Designing a helical minibinder for a Rieske iron-sulfur subunit

How does a small protein hold on to a surface that mixes greasy side chains, exposed loop backbone and charges of both signs? Nonpolar groups favor burial, while polar groups give up their water readily only if they find another partner. That is the problem posed by our site on the Rieske iron-sulfur subunit of the cytochrome bc1 complex from Actinomycetota.

The target sequence is: MGKFNRRTFLAFVSALIPSALLGKAEAAASPYGSFLAKSTAIKLGQTQIYGAKDSNGRSFEVVLTRTRTGVTALEGTCTHQGCLVDLKKNSLVCPCHGSVFNPASGAVIMGPNGSSKSSIKPLTKYKVTEKSGKIYIK

We start from a binder of 65 residues, folded as two helices: LLYLLIYYQAMVQYYYYKYYYYYQKYIAARGNNDDDEDARDEAEMLEMRMMRMMRKMEQKLLLAL

Structure prediction before any mutation:
Amino acid sequence: MGKFNRRTFLAFVSALIPSALLGKAEAAASPYGSFLAKSTAIKLGQTQIYGAKDSNGRSFEVVLTRTRTGVTALEGTCTHQGCLVDLKKNSLVCPCHGSVFNPASGAVIMGPNGSSKSSIKPLTKYKVTEKSGKIYIK
Amino acid sequence: LLYLLIYYQAMVQYYYYKYYYYYQKYIAARGNNDDDEDARDEAEMLEMRMMRMMRKMEQKLLLAL
Repeated sequence: MGKFNRRTFLAFVSALIPSALLGKAEAAASPYGSFLAKSTAIKLGQTQIYGAKDSNGRSFEVVLTRTRTGVTALEGTCTHQGCLVDLKKNSLVCPCHGSVFNPASGAVIMGPNGSSKSSIKPLTKYKVTEKSGKIYIK
Repeated sequence: LLYLLIYYQAMVQYYYYKYYYYYQKYIAARGNNDDDEDARDEAEMLEMRMMRMMRKMEQKLLLAL
């Protein structure tokens, strides 16, 4: 078996995805930003992770939590080295080095590799708009 | 690993066909000078979900290697 690297692997996986996904799927602009989810998708106390598109058209991860005062939104990328966080019960856990974050506040609970919570920054907070049963990010 | 890839491809194909349905519904409405906002939003959500699945799959495979 030949040597296997990230670029060769990505080329293989990309061949499994229909190229029509790269067609013009340009969403019409909403005055509130990019659509994330229906309001009914997140119940009180629930956290879910969604994809969003930034102003440069790049997709990124947003962690939404419905609290008693509204919906909070956090960056879904670990502040250590940029791995995507997973949702584990009541915590966001980075699978790369084990960082742990609070899913509503983004506060660090555990730094990477068991280090102190002061070793990395909290997750970035985003503002979201909830309008007419839909949640948007700007 | 192989079962994960088969599952991933099946899920991506499923979301792609749903995405295509809602996108065509939106385009058809625009052809009649209408704006089907719900179809637009559903298509956008499905596109982003597919993109997220691709990013998570890439991360899982890199961590397994």

Every structure here is a model, and every statement about binding is a prediction drawn from it, with nothing measured. Each variant is compared with the parent sequence, meaning the best design so far. Mutations are always in the binder, and three-letter names refer to the target unless I say otherwise.

We begin with alanine 28 to glycine, asparagine 32 to arginine, glutamate 44 to aspartate and methionine 45 to phenylalanine. The first two have no regular target partner, the glutamate grazes Ser34 and Phe35, and the methionine rests against Phe35. This variant is predicted to bind much more weakly, and yields no reliable pose. Glycine may loosen helix 1, or the new ring may crowd Phe35, but we cannot separate the causes.

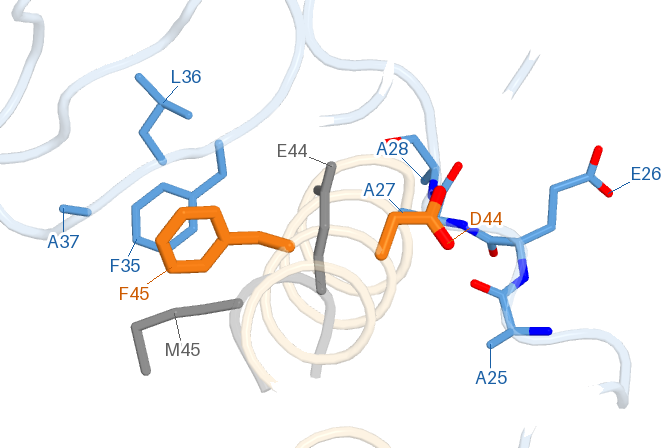
Methionine 45 to phenylalanine and glutamate 44 to aspartate, overlaid on the parent pose near Ala25 and Phe35, with old side chains gray, new ones orange and target residues blue. Dashes in these pictures mark polar contacts in a single prediction; the description keeps to bonds found in a majority of the models.

Next come arginine 55 to serine and lysine 56 to methionine, in helix 2. Both original residues lie against Leu84; the arginine also hydrogen-bonds to the Ser59 backbone, and the lysine forms a salt bridge with Asp86. Predicted affinity is far lower. There is no dependable model to inspect, though removing positive charge beside Asp86 is a plausible cost.

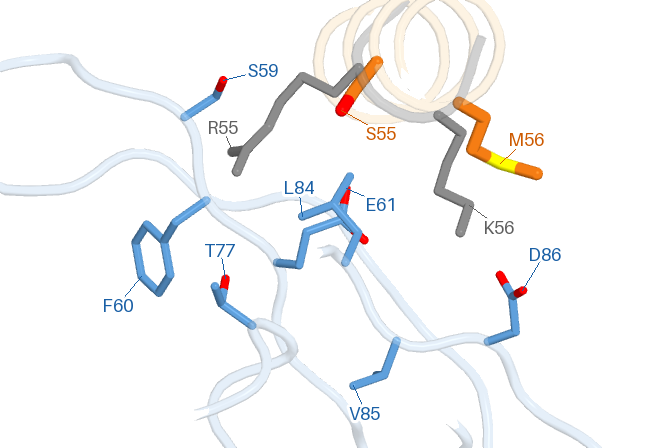
Arginine 55 to serine and lysine 56 to methionine, overlaid on the parent pose near Ser59, Leu84 and Asp86.

Now take glutamine 59 to methionine with leucine 61 to isoleucine. The glutamine sits against Cys83 and Leu84 and hydrogen-bonds to the Leu84 backbone, while the leucine touches Phe9. The pair is predicted to bind far more weakly, with no convincing placement. Methionine has similar reach to glutamine but lacks its amide, which may matter against backbone.

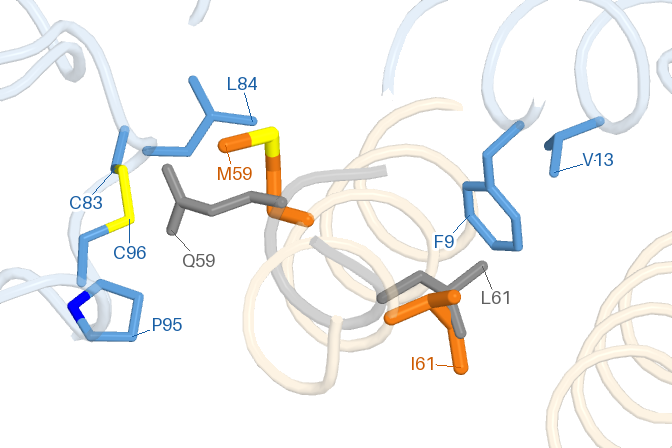
Glutamine 59 to methionine and leucine 61 to isoleucine, with Phe9, Cys83 and Leu84.

Another variant combines tyrosine 19 to leucine, at a helix 1 contact with Ala25, and glutamine 59 to threonine, beside Leu84. Predicted affinity falls steeply, and the pose is uncertain. Threonine can hydrogen-bond, but is perhaps too short to reach that backbone.

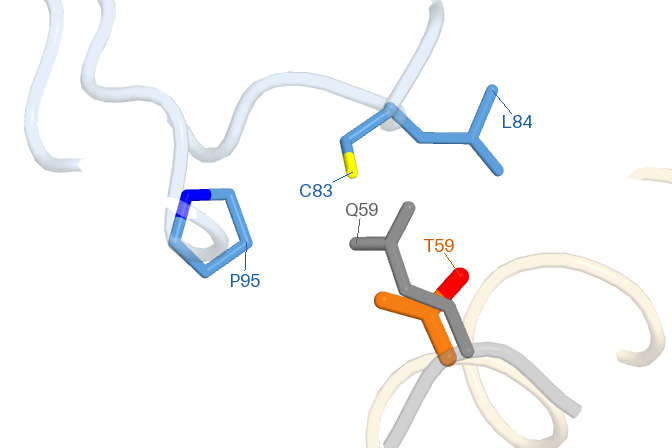
Glutamine 59 to threonine, overlaid on the parent pose near Cys83, Leu84 and Pro95.

What about glutamine 9 to tyrosine and glutamine 59 to valine? The former leans on Leu16, and the latter is our Leu84 partner. Again the prediction is much weaker binding, without a trustworthy pose. Valine's side chain offers no hydrogen bond, although the tyrosine could share responsibility.

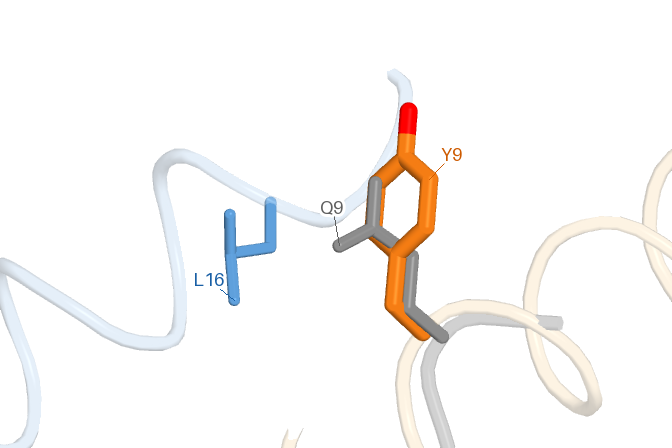
Glutamine 9 to tyrosine, overlaid on the parent pose beside Leu16.

Still from the starting design, we try alanine 28 to glutamate and glutamate 44 to phenylalanine. The alanine has no lasting target contact, and the glutamate only brushes Ser34 and Phe35. This variant is predicted to bind much more tightly, and becomes the parent sequence. The new ring lies across Ala25, Glu26 and Ala27 and meets Phe35 and Lys53, while position 28 stays unengaged. Covering that loop with a broad nonpolar face is the likely gain, though both mutations arrive together and nearby salt bridges also rearrange.

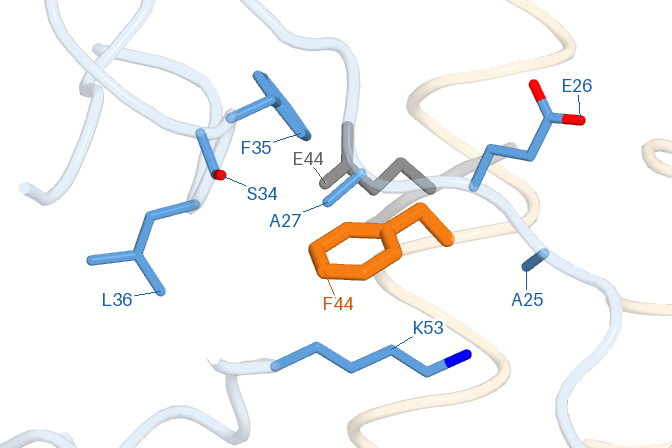
Glutamate 44 to phenylalanine, with Ala25, Glu26, Ala27, Phe35 and Lys53.

On that background come valine 12 to tyrosine and arginine 49 to glutamine. The valine touches Ile17, and the arginine has no consistent partner. Predicted affinity is higher, so both pass into the parent sequence. Tyrosine keeps Ile17 and adds a hydrogen bond to the Pro18 backbone. Glutamine rests on Tyr50 and hydrogen-bonds to the backbone of Ile49 and Gly51, probably because its amide suits an exposed strand edge. Either could account for the gain.

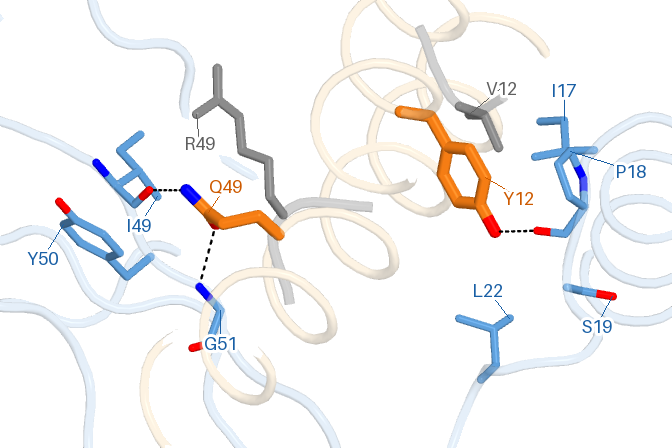
Valine 12 to tyrosine and arginine 49 to glutamine, with Ile17, Pro18, Ile49, Tyr50 and Gly51.

Consider leucine 46 to tyrosine and leucine 61 to isoleucine. The first has no regular contact, and the second now touches Phe4 and Phe9. Predicted affinity is essentially unchanged, and we keep the parent. Neither new residue engages the target, suggesting that those phenylalanine contacts are dispensable here, and that glutamine 59 was the costlier loss in the earlier pairing.

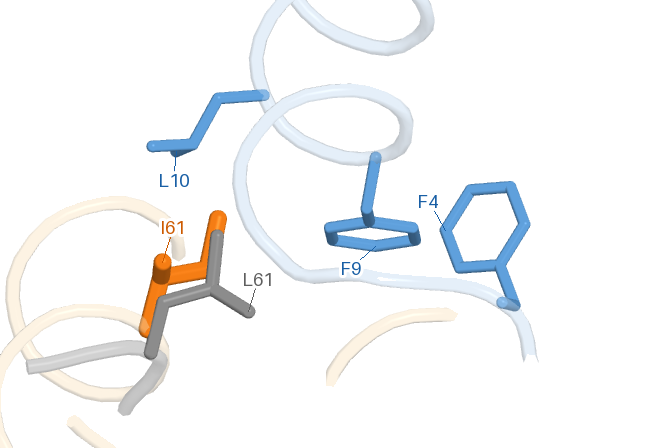
Leucine 61 to isoleucine, with Phe4, Phe9 and Leu10.

We turn to methionine 50 to tyrosine and glutamine 59 to leucine. The methionine skims Pro18 and Leu22, and the glutamine still holds the Leu84 backbone. This variant is predicted to bind much more weakly and has no credible pose. Every replacement of glutamine 59 has gone this way, which points to its amide, although each had a companion mutation.

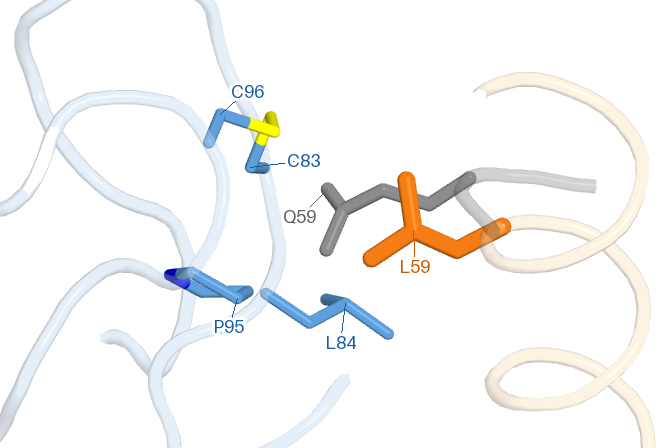
Glutamine 59 to leucine, with Cys83, Leu84, Pro95 and Cys96.

In helix 1, we make tyrosine 12 to isoleucine and tyrosine 16 to methionine. The first touches Ile17 and bonds to the Pro18 backbone; the second rests on Pro18. Predicted affinity is lower. Isoleucine retains Ile17, and methionine meets Pro18 and Leu21, but the hydrogen bond is gone, which may explain the decline.

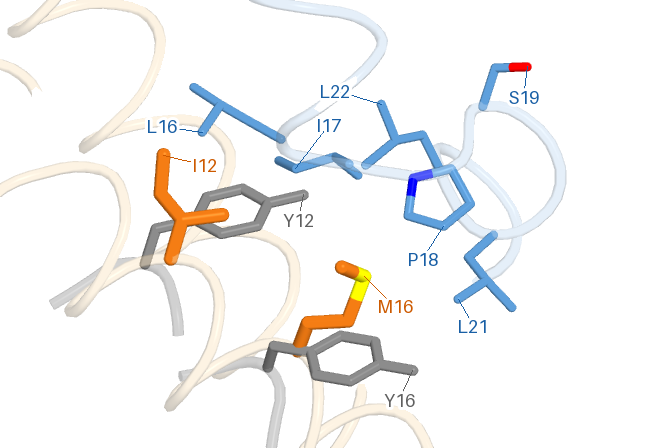
Tyrosine 12 to isoleucine and tyrosine 16 to methionine, with Ile17, Pro18 and Leu21.

Then we have arginine 52 to asparagine and arginine 55 to glutamine. The first lies against Ile49 and Glu61 and bonds to the Ile49 backbone; the second now forms a salt bridge with Glu61. The result is predicted to bind more weakly. Asparagine touches Gly51 and hydrogen-bonds to Glu61, glutamine meets Ser59, and the binder's Lys56 takes over the salt bridge. Asparagine seems too short to preserve the hold on Ile49.

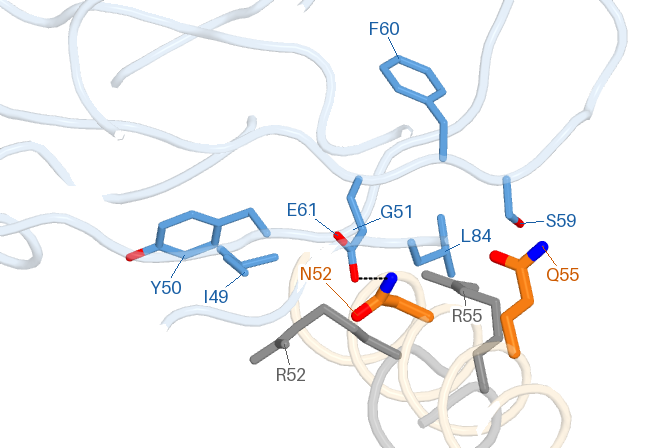
Arginine 52 to asparagine and arginine 55 to glutamine, with Ile49, Gly51, Ser59 and Glu61.

Now combine tyrosine 16 to isoleucine, alanine 43 to leucine, arginine 55 to serine and lysine 60 to alanine. The originals respectively touch Pro18, graze Ala25, and form salt bridges with Glu61 and Asp86. Predicted affinity stays about level, and the parent remains. The replacements make little contact, but the binder's Tyr8 and Tyr15 gain hydrogen bonds to the Pro95 backbone and Asp86, perhaps compensating. Serine 55 is tolerated here, which casts suspicion on the earlier loss of lysine 56.

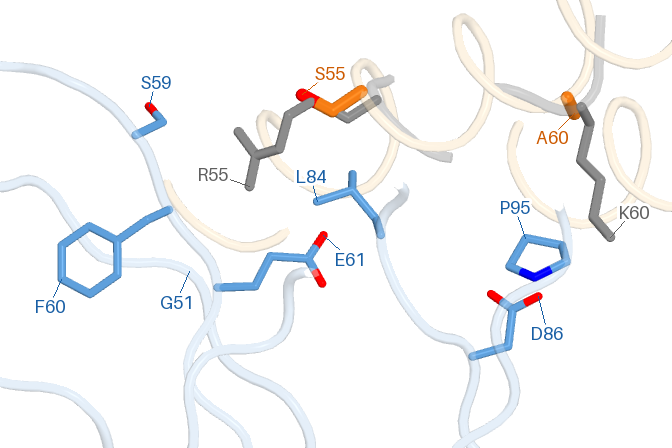
Arginine 55 to serine and lysine 60 to alanine, with Glu61, Leu84 and Asp86.

Another set is tyrosine 16 to phenylalanine, aspartate 38 to glutamate, methionine 57 to valine and leucine 65 to threonine. These start out touching Pro18, pairing with Lys134, resting on Phe9 and brushing Phe4, in that order. Weaker binding is predicted. Phenylalanine moves to Ile17, Leu21 and Leu22, glutamate switches to Lys38, valine loses Phe9, and threonine settles on Phe4. These exchanges offer no clear explanation.

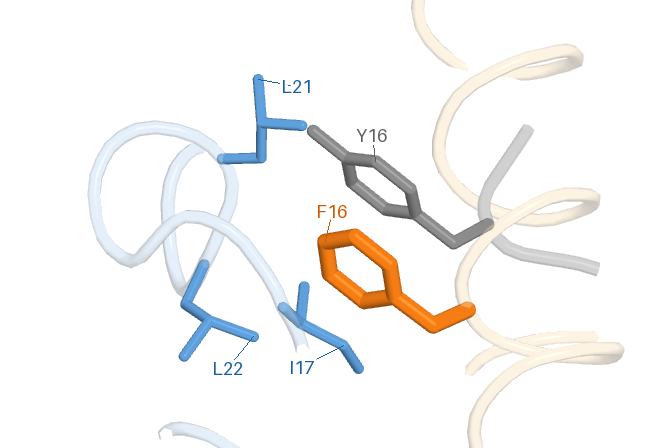
Tyrosine 16 to phenylalanine, with the parent overlaid on the new pose, near Ile17, Leu21 and Leu22.

Take tyrosine 17 to asparagine, phenylalanine 44 to glutamate, glutamine 49 to glutamate and leucine 61 to isoleucine. The tyrosine has no steady partner, the phenylalanine covers Ala25 through Ala27, the glutamine holds Ile49 through Gly51, and the leucine touches Phe4 and Phe9. Predicted affinity is much lower. Glutamate 44 scarcely reaches the loop, glutamate 49 keeps only the Gly51 bond, asparagine stays unengaged, and isoleucine meets Phe9 and Val13. The two carboxylates probably give up water for too little in return.

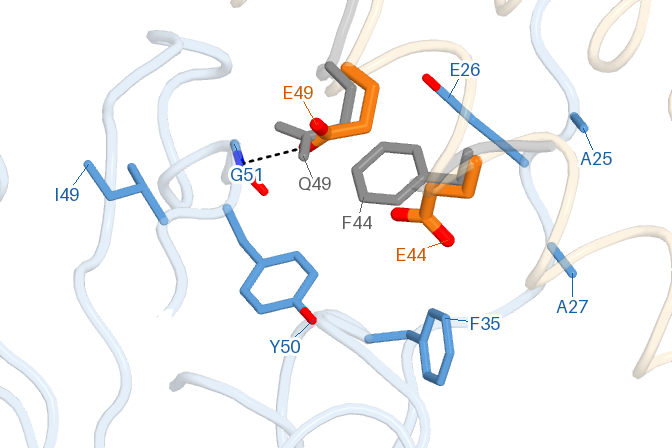
Glutamine 49 to glutamate and phenylalanine 44 to glutamate, with Ala25 through Ala27 and Ile49 through Gly51.

Next is phenylalanine 44 to valine, at the same loop, with arginine 55 to tyrosine, at the Glu61 salt bridge. This variant is predicted to bind more weakly. Valine reaches Ala25 and Ala27 but not Glu26, tyrosine meets Ser59, and the binder's Glu47 and Gln49 lose backbone hydrogen bonds. A smaller side chain at 44 likely covers the loop less well.

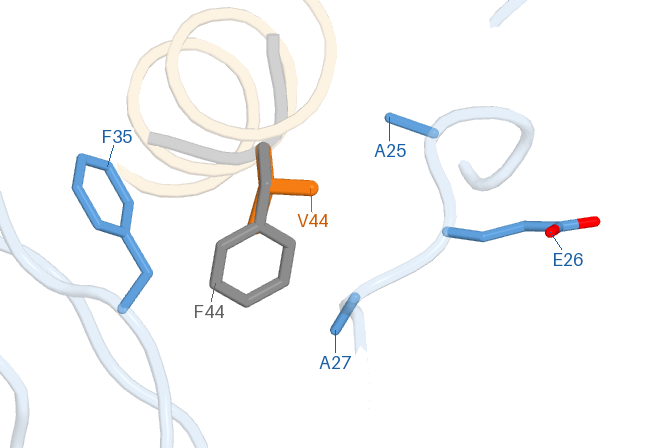
Phenylalanine 44 to valine, with Ala25, Glu26, Ala27 and Phe35.

Now we make leucine 5 to lysine, tyrosine 20 to lysine, lysine 60 to tyrosine and leucine 61 to isoleucine. Leucine 5 has no regular contact, the tyrosine touches Leu21, the lysine pairs with Asp86, and leucine 61 meets Phe4 and Phe9. Predicted affinity rises, and this becomes the parent sequence. Tyrosine 60 hydrogen-bonds to Asp86 and lies against Pro95, isoleucine meets Phe9 and Val13, and neither new lysine engages the target. A ring that supplies both packing and a polar partner may help. However, the pose shifts, with the binder's Tyr7 and Tyr15 bonding to Lys88 and Asp86 while its Tyr12 leaves Ile17, so the credit is uncertain.

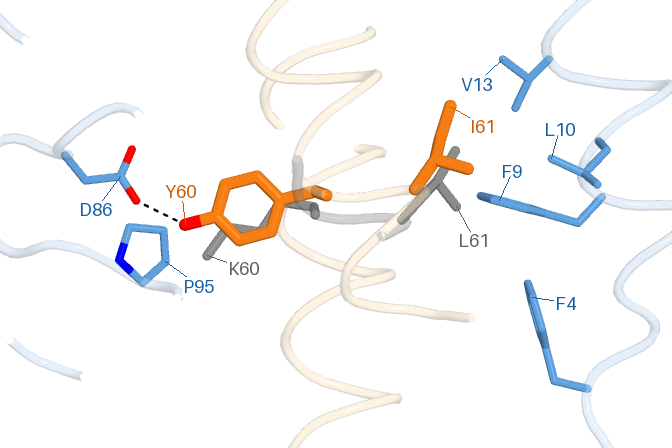
Leucine 61 to isoleucine and lysine 60 to tyrosine, with Phe9, Val13, Asp86 and Pro95.

That variant is the best overall, with a confidently modelled interface and a predicted affinity far above that of the start. Its sequence is: LLYLKIYYQAMYQYYYYKYKYYYQKYIEARGNNDDDEDARDEAFMLEMQMMRMMRKMEQYILLAL

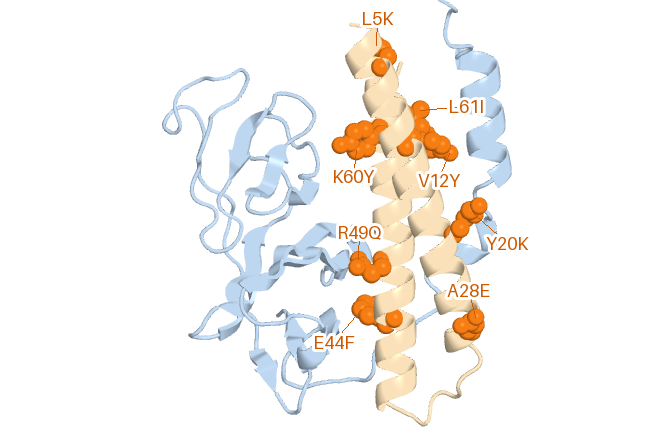
The final complex, with the target pale blue, the binder pale orange and side chains that differ from the start as orange spheres.

So what does this target want? The predictions favor an interface carried mainly by the binder's second helix. They favor a broad aromatic side chain at 44, over Ala25 through Ala27, and glutamines at 49 and 59, where amides meet the backbone of Ile49, Gly51 and Leu84. Arginine at 52 and lysine at 56 suit the region around Glu61 and Asp86, and tyrosine at 60 fits between Asp86 and Pro95. In the final model, the binder's Met45 covers Phe35, its Glu47 bonds to loop backbone, and its Asp38 and Asp41 face Lys134.

Positions 55 and 61 appear more forgiving, and helix 1 contacts vary with the pose. The predictions argue against small or acidic residues at 44, an acid at 49, and short or nonpolar substitutes at 59. Because these mutations were always tested in combination, each preference remains an inference.